Minibinder design against Polyangium Cu-Zn superoxide dismutase

The target was a Cu-Zn superoxide dismutase from Polyangium, an enzyme that converts superoxide to oxygen and hydrogen peroxide. Its site consisted mostly of loops, with M77 and S78 in a helix, and combined exposed methionines (M69, M74, M77, M80) with charged residues (E30, D71, D75, R159).

Target sequence: MAALAGCGDGGAQGGDTDGKQATADIAPSEGQNVTGKAVFVYEADGFTRLDLQLSGLPPGEHAVHIHEMPDCGMDGMSAMGHWNPTNEAHGKWGTAPFHRGDIGNVTADAAGKATLSLRTDLWTVGDGAATTDVVDHAFMVHADPDDFTTQPTGNAGARIGCGVIKLNP

Starting binder sequence: QSLEARVLARVLERLGAEALDRGMMEWLLEEMGKLFRIIRGRPVSEEDEEEIVRYFVTKWRREAERRRRQ

Structure prediction before any mutation:
């Protein structure tokens, strides 16, 4: 018998989002030092929590967004534009219109560290839904702050850190 | 004119005289080829194109500086 038991890994849980988590491990672009972790947790009340921790940032404000393609190659350029499954203009999180991935800004302290926590019913984790599932998109950290108005990027500048959002085993 | 050819033209325009470095030209074409193979067939807005142009101008200047230190 060549049937490998699905190894108890994520295959049997691919459509089940209750309690699921996904992680983007943030790696630096060329010439940068940004590292960190974005953890997405689907909670029992139907909300998704993002917990973001970053190190190695230049002090100050930096835009963070979810980008369309699950590919951080070419210093994140392979991720293409913002994840925008509802075809909306770029904006400020929480004030329509805004992209599904328009998270906004984080502030790095003098030691280069930034954190962010966010809860929303606009995301899901691992259910395959085209407009809400964060899995198989890229988490992006930018050099400059999001100005909340410039189309389609918020004038966020260079992509300095990137990680593909992968479903946790 | 293809998207890749248009981007190349815009990158060279921004570089001006910097673009006279033939060794750098071959390198740029290879790097652009990598990106455009990935994005082939996908829609690219004017603003996304502008970001790609800026990326390659920056990448050229960084690589040129690296080579001068060699």
């Amino acid at each position: 018998m060549a049937a490998l038991a699905g190894c108890g890994d994520g295959g049997a849980q691919g459509g089940d989002t209750d309690g699921k988590q996904a992680t983007a491990d943030i790696a630096p672009s060329e010439g940068q030092n940004v590292t960190g972790k974005a953890v997405f947790v689907y909670e029992a009340d139907g909300f998704t929590r993002l917990d973001l921790q970053l190190s190695g940032l230049p002090p100050g404000e930096h835009a963070v967004h979810i980008h369309e393609m699950p590919d951080c190659g070419m210093d994140g350029m392979s991720a293409m534009g913002h994840w925008n499954p509802t075809n909306e203009a770029h904006g400020k999180w929480g004030t329509a219109p805004f992209h599904r991935g328009d998270i906004g800004n984080v502030t790095a302290d003098a030691a280069g560290k930034a954190t962010l926590s966010l809860r929303t019913d606009l995301w899901t984790v691992g259910d395959g839904a085209a407009t809400t599932d964060v899995v198989d998109h890229a988490f992006m950290v930018h050099a400059d702050p999001d100005d909340f108005t410039t189309q389609p990027t918020g004038n966020a500048g260079a992509r300095i850190g990137c990680g593909v959002i992968k479903l946790n085993p | 004119q293809s998207l890749e050819a248009r981007v190349l033209a815009r990158v060279l325009e921004r570089l001006g005289a910097e673009a006279l470095d033939r060794g750098m030209m071959e390198w740029l074409l290879e790097e652009m080829g990598k990106l455009f193979r990935i994005i082939r067939g996908r829609p690219v807005s004017e603003e996304d194109e502008e970001e790609i142009v800026r990326y390659f101008v920056t990448k050229w200047r960084r690589e040129a500086e690296r080579r001068r230190r060699q």

The 70-residue binder met this site with helix 2, helix 3 and the loop between them. All structures and effects on binding described here came from a prediction model, and none was measured in a laboratory. Each variant was made from the running best and compared with it, and its substitutions were kept only where stated.

Variant 1. With E47→D + F56→P + R62→K, computed binding went down sharply. Loop residue 47 had lain against target P152, and helix 3 residues 56 and 62 against target M74 and E30. No reliable complex emerged. Proline was the likeliest cause, since it breaks a helix's backbone hydrogen bonding.

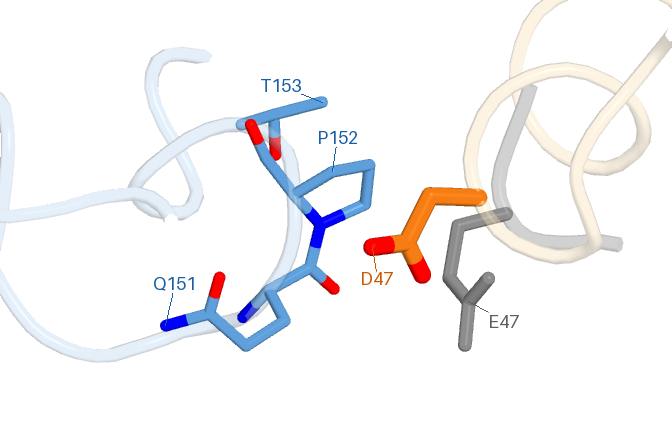
E47→D overlaid on the earlier pose near target Q151, P152 and T153, with the old side chain gray, the new one orange and target residues blue. In every panel, a dashed line is a polar contact in that particular model; the text counts only contacts that most of the models share.

Variant 2. E31→R + L35→Y + E51→M made the binder far less likely to bind, by the model. In helix 2, E31 had grazed target M74 while L35 covered M74 and M77. E51, in helix 3, had touched target M77 and formed a salt bridge with R159. Methionine cannot supply that charge, a possible reason the model found no convincing placement.

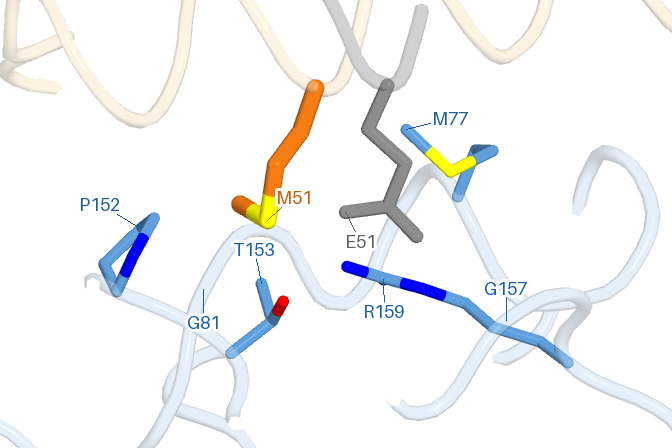
E51→M with target M77, P152 and R159.

Variant 3. I38→K + I39→M + R62→K left predicted affinity about the same. In helix 2, K38 added a salt bridge to target D71 and a hydrogen bond to S78, while M39 kept isoleucine's contact with target M80. However, K62 only brushed target E30, and binder Y55 lost its hydrogen bond to target D75. Gains and losses may have cancelled.

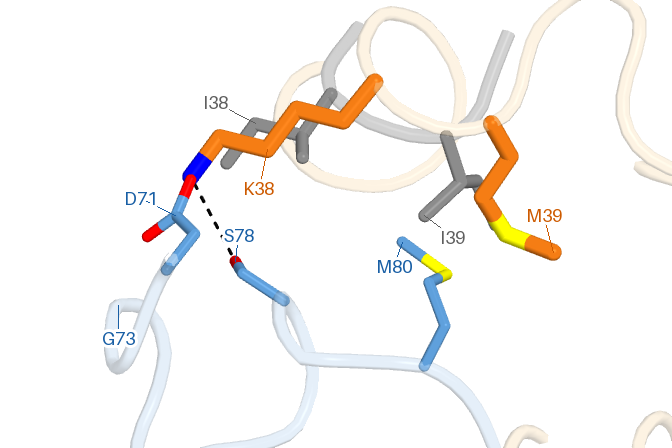
I38→K and I39→M with target D71, S78 and M80.

Variant 4. L35→Y + I39→F + R62→H was predicted to impair binding severely. The old residues had touched target M74 and M77, M80, and E30, respectively. Two new rings on helix 2 may have crowded the methionines, and histidine lacks arginine's reach and dependable charge. With no trustworthy pose, these explanations could not be separated.

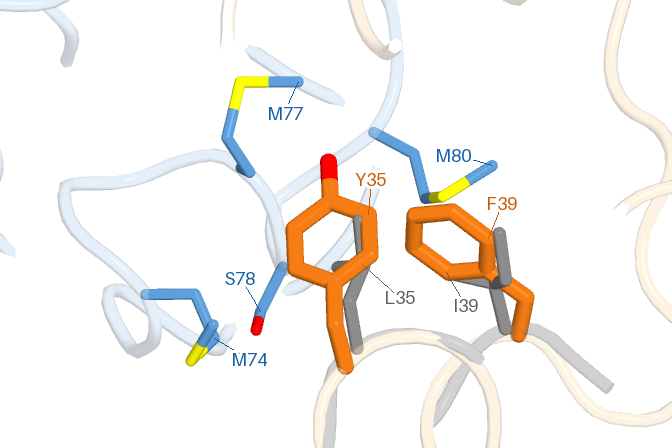
L35→Y and I39→F overlaid on the earlier pose, with target M74, M77, S78 and M80.

Variant 5. The modelled interaction got stronger with R6→E + L35→F + I38→L, which became the running best. F35 kept the contacts with target M74 and M77, and aromatic rings generally sit well against methionine sulfur. L38 only skimmed target D71, M74 and S78, binder F56 left target M74, and position 6 in helix 1 had no steady contact. The ring was a plausible but unisolated source of the gain.

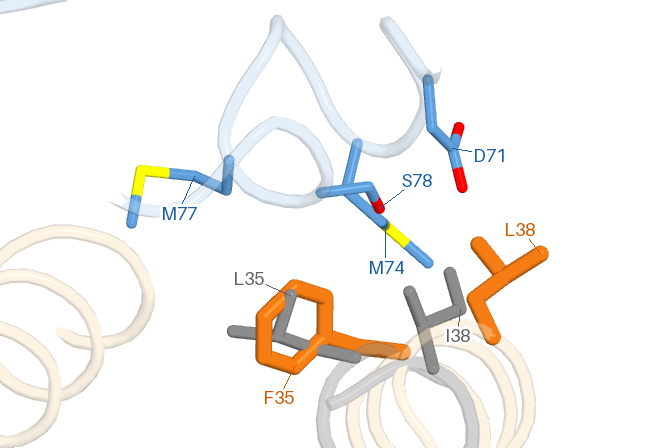
L35→F and I38→L with target D71, M74, M77 and S78.

Variant 6. Predicted affinity was much lower for I39→Y + Y55→L + R62→N. Y55, in helix 3, had spanned target M74, D75 and M77, hydrogen bonding to D75, and leucine probably could not replace its broad face. I39 had touched target S78 and M80, and R62 had bonded to the target E30 backbone. No dependable complex remained to examine.

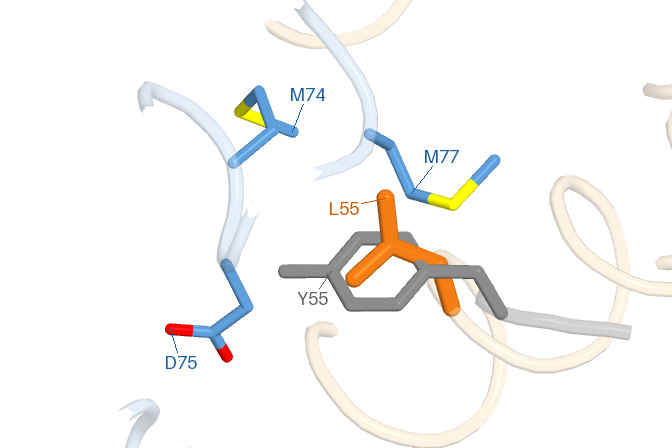
Y55→L with target M74, D75 and M77.

Variant 7. L38→Y + E51→T + K59→R weakened the modelled interaction greatly. Y38 gained a hydrogen bond to target D71 and closer packing, but T51 kept only target M77, losing the R159 salt bridge. In helix 3, R59 lost lysine's salt bridge to target E30, and R62 also left E30. These losses apparently outweighed the gains.

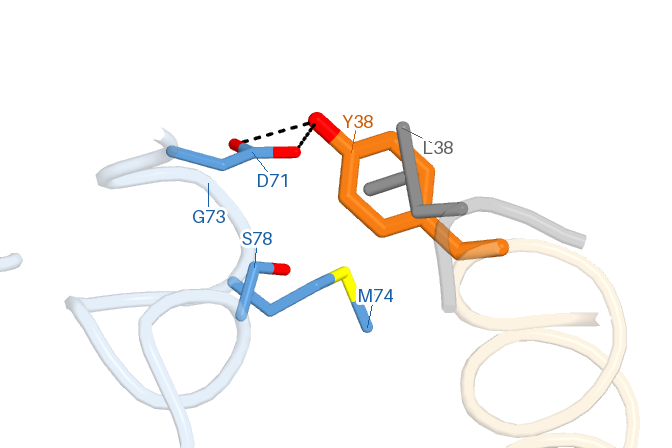
L38→Y with target D71, M74 and S78.

Variant 8. L38→H + E47→Y was predicted to improve binding, and both were carried forward. H38 turned a glancing contact into a hydrogen bond with target D71. Y47 traded target P152 for M77 and M80, also bonding to the M77 backbone. The loop engaged more widely, with binder P43 reaching target M69 and binder E46 reaching target G81 and N84. This seemingly outweighed losing binder K59's salt bridge to target E30.

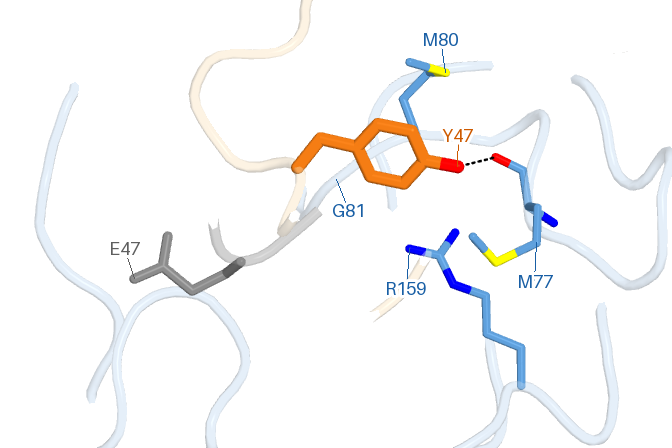
E47→Y with the old binder overlaid on the new pose, near target M77, M80 and G81.

Variant 9. The reversions E6→R + Y47→E sent computed binding steeply down. E47 returned to target P152, and the new contacts of binder P43 and E46 disappeared, although K59 regained target E30. Since position 6 still had no steady contact, Y47 had probably been supporting the loop's placement in this design.

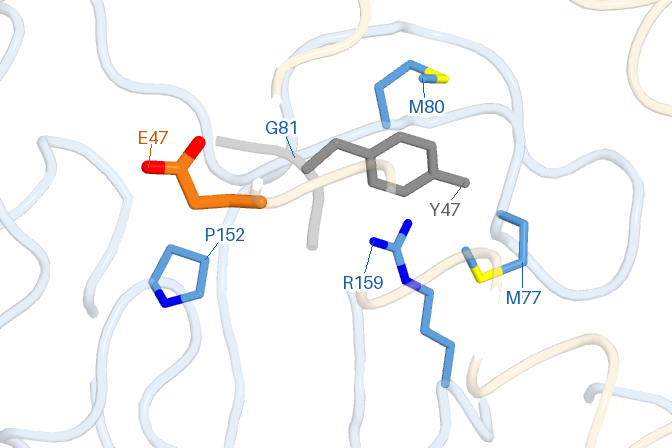
Y47→E with target M77, M80 and P152.

Variant 10. By the model, H38→L + A64→I was much less likely to bind. L38 rested on target S78 but could not hydrogen bond to D71, and binder Y47 came away from target M77. Position 64, in helix 3, had no steady contact either way, so the lost polar anchor seemed the likelier cause.

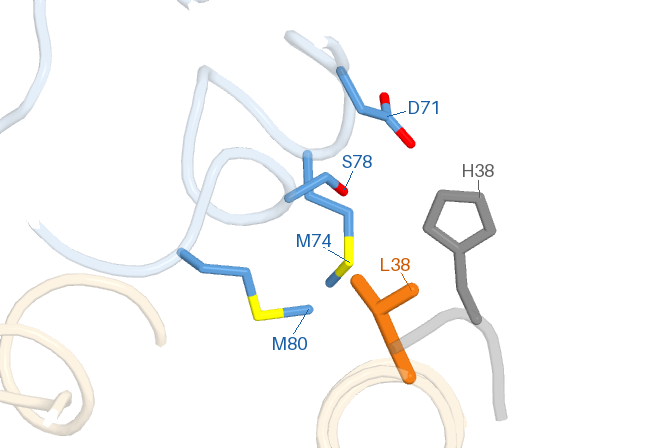
H38→L with target D71, M74 and S78.

Variant 11. Predicted affinity was lower with I39→M + P43→G + Y47→E. M39 spread from target M80 onto M77 and S78, but loop residue 43 left target M69 and residue 47 left M77 and M80. Binder H38 also switched its hydrogen bond from target D71 to S78. Replacing rigid proline with flexible glycine may have loosened the loop.

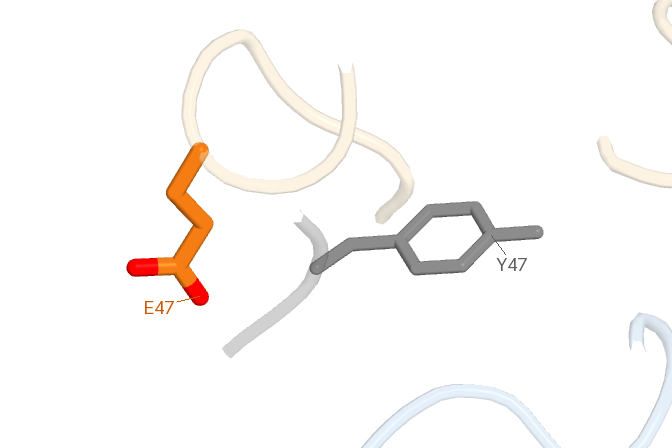
Y47→E with the old binder overlaid on the new pose and no target residue close enough to draw.

Variant 12. R42→K + P43→Y + E51→N was predicted to impair binding heavily. Loop residue R42 had touched target M69 and M80, paired with D71 and bonded to the S78 backbone, while P43 had touched M69. Asparagine removed the charge facing target R159. The model could not place this binder reliably, and any of the three might have been responsible.

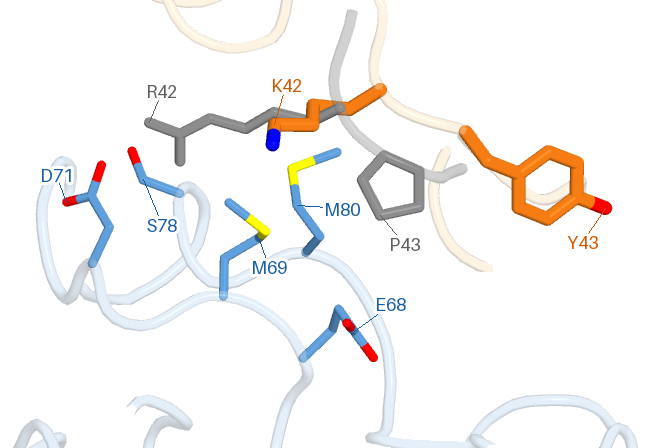
R42→K and P43→Y overlaid on the earlier pose, with target M69, D71, S78 and M80.

Variant 13. Computed binding went up with F35→W + R42→Y + Y55→F, the new running best. W35 kept target M74 and M77 and added a hydrogen bond to S78, which phenylalanine cannot make. Y42 stayed on target M69 and M80, replacing the D71 salt bridge with a hydrogen bond. F55 retained its packing without the hydroxyl, while binder Y47 left target M77. Rings with polar groups appeared to suit this mixed surface, though no substitution was isolated.

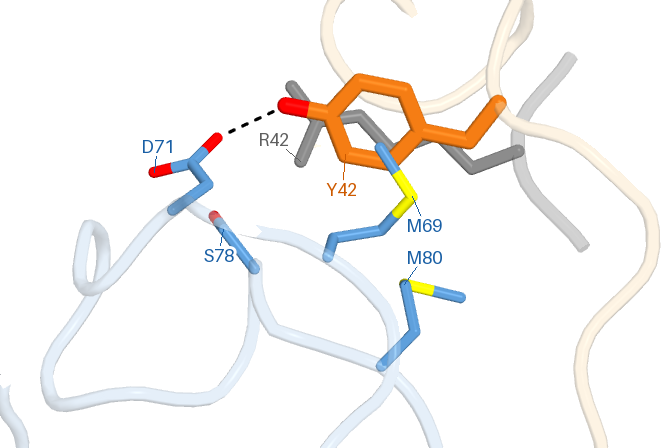
R42→Y with target M69, D71, S78 and M80.

Variant 14. The modelled interaction got weaker with H38→L + Y42→R + Y47→E. R42 restored its salt bridge to target D71, and E47 settled on target P152, which Y47 had only grazed. But L38 lost the hydrogen bond to D71, binder P43 left target M69, and binder E46 lost a hydrogen bond to target H99. The salt bridge apparently did not compensate.

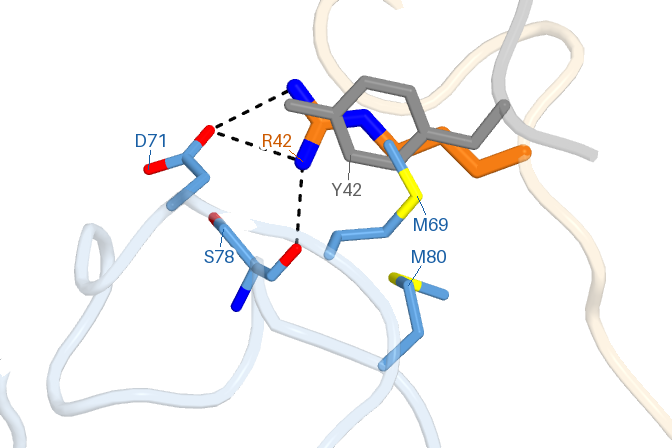
Y42→R with target M69, D71, S78 and M80.

Variant 15. Y47→E + F55→Y made no appreciable difference to computed binding. Y55 added a hydrogen bond to target D75 and E47 lay against target P152, while binder E46 and D48 lost target H99 and P152, respectively. Y47 seemed to matter less now that it no longer held target M77, pointing to positions 38 and 42 for the previous variant's decline.

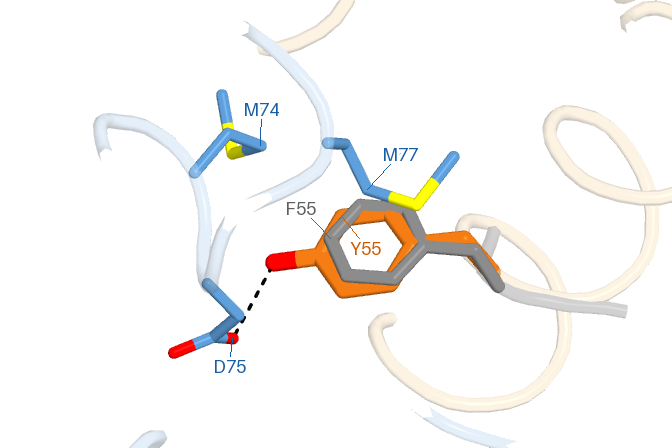
F55→Y with target M74, D75 and M77.

Variant 16. Predicted affinity was far lower for E46→R + E51→Q + R62→F, and no credible pose was found. Loop residue E46 had hydrogen bonded to target N84 and H99, E51 had paired with target R159, and R62 had touched target E30. Reversing one charge and removing two probably spoiled the match to these polar patches.

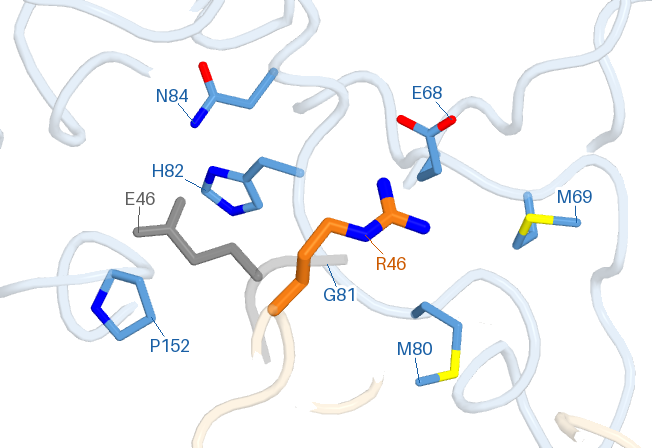
E46→R overlaid on the earlier pose, with target G81, H82, N84 and P152.

Variant 17. W35→Y + R62→K was about as likely to bind as the running best, by the model. Y35 still covered target M74 and M77, hydrogen bonding to the M77 backbone instead of S78, and K62 touched target E30 only lightly. Both were tolerated here, suggesting that the outcomes of variants 2 and 4 reflected the accompanying substitutions or the earlier background.

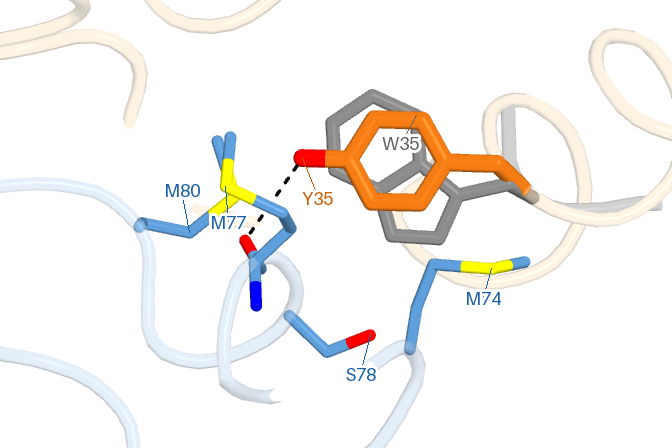
W35→Y with target M74, M77, S78 and M80.

Variant 18. P43→Q + E51→L brought computed binding down drastically and left the pose undefined. P43 had rested on target M69. Leucine might suit target M77 but cannot pair with R159. Every replacement of E51 had accompanied a large predicted loss, implicating that salt bridge, although none was tested alone.

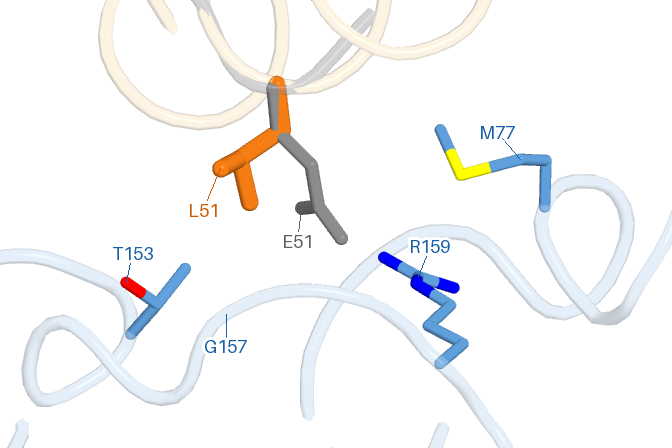
E51→L overlaid on the earlier pose, with target M77, T153, G157 and R159.

Variant 19. With H38→Y + R62→A, the modelled interaction got much weaker. Y38 kept the hydrogen bond to target D71, but binder W35 and Y42 lost theirs to target S78 and D71, perhaps displaced by the larger ring. A62 no longer reached target E30. Either change could have contributed.

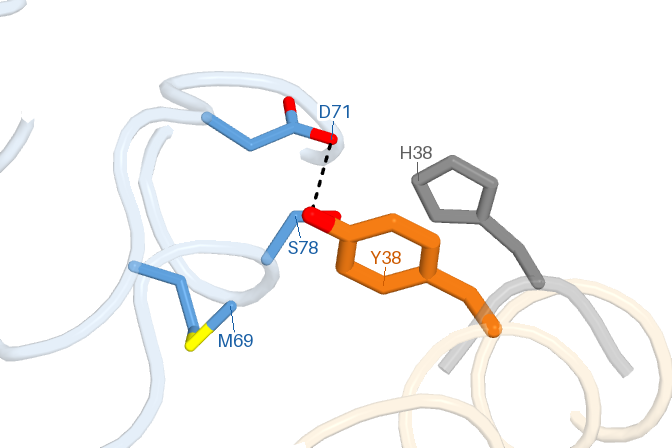
H38→Y with target M69, D71 and S78.

The best design overall was variant 13, carrying R6→E + L35→W + I38→H + R42→Y + E47→Y + Y55→F. The model placed it confidently and rated it far more likely to bind than the start.

Final binder sequence: QSLEAEVLARVLERLGAEALDRGMMEWLLEEMGKWFRHIRGYPVSEYDEEEIVRFFVTKWRREAERRRRQ

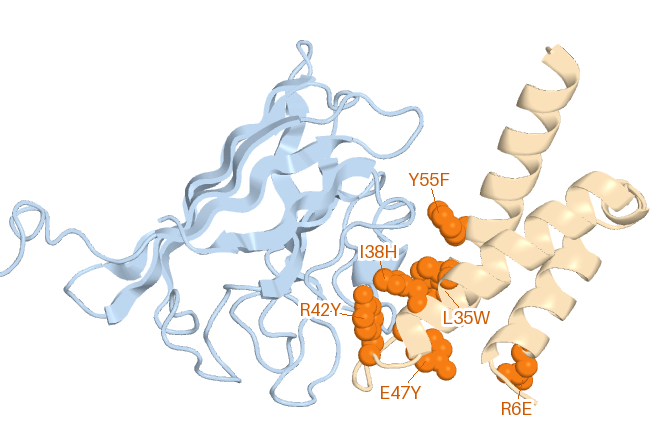
The final complex, with the target pale blue, the binder pale orange and side chains that differ from the start as orange spheres.

Against this target, the predictions favored aromatic cover for the methionines, bordered by polar anchors. Binder positions 35 (tryptophan or tyrosine) and 55 (phenylalanine or tyrosine) covered target M74 and M77, while binder I39, Y42 and P43 covered target M69 and M80. The favored anchors were binder H38 and Y42 at target D71, binder E46 at target N84 and H99, and, most consistently, binder E51 at target R159. Position 62 did best with arginine or lysine near target E30, and Y47 seemed to matter mainly while it reached target M77. Although substitutions were always tested in combination, the predictions argued against removing the charge at 51 or 62, replacing H38 with leucine or tyrosine, replacing P43, losing the ring at 55, or putting proline into helix 3.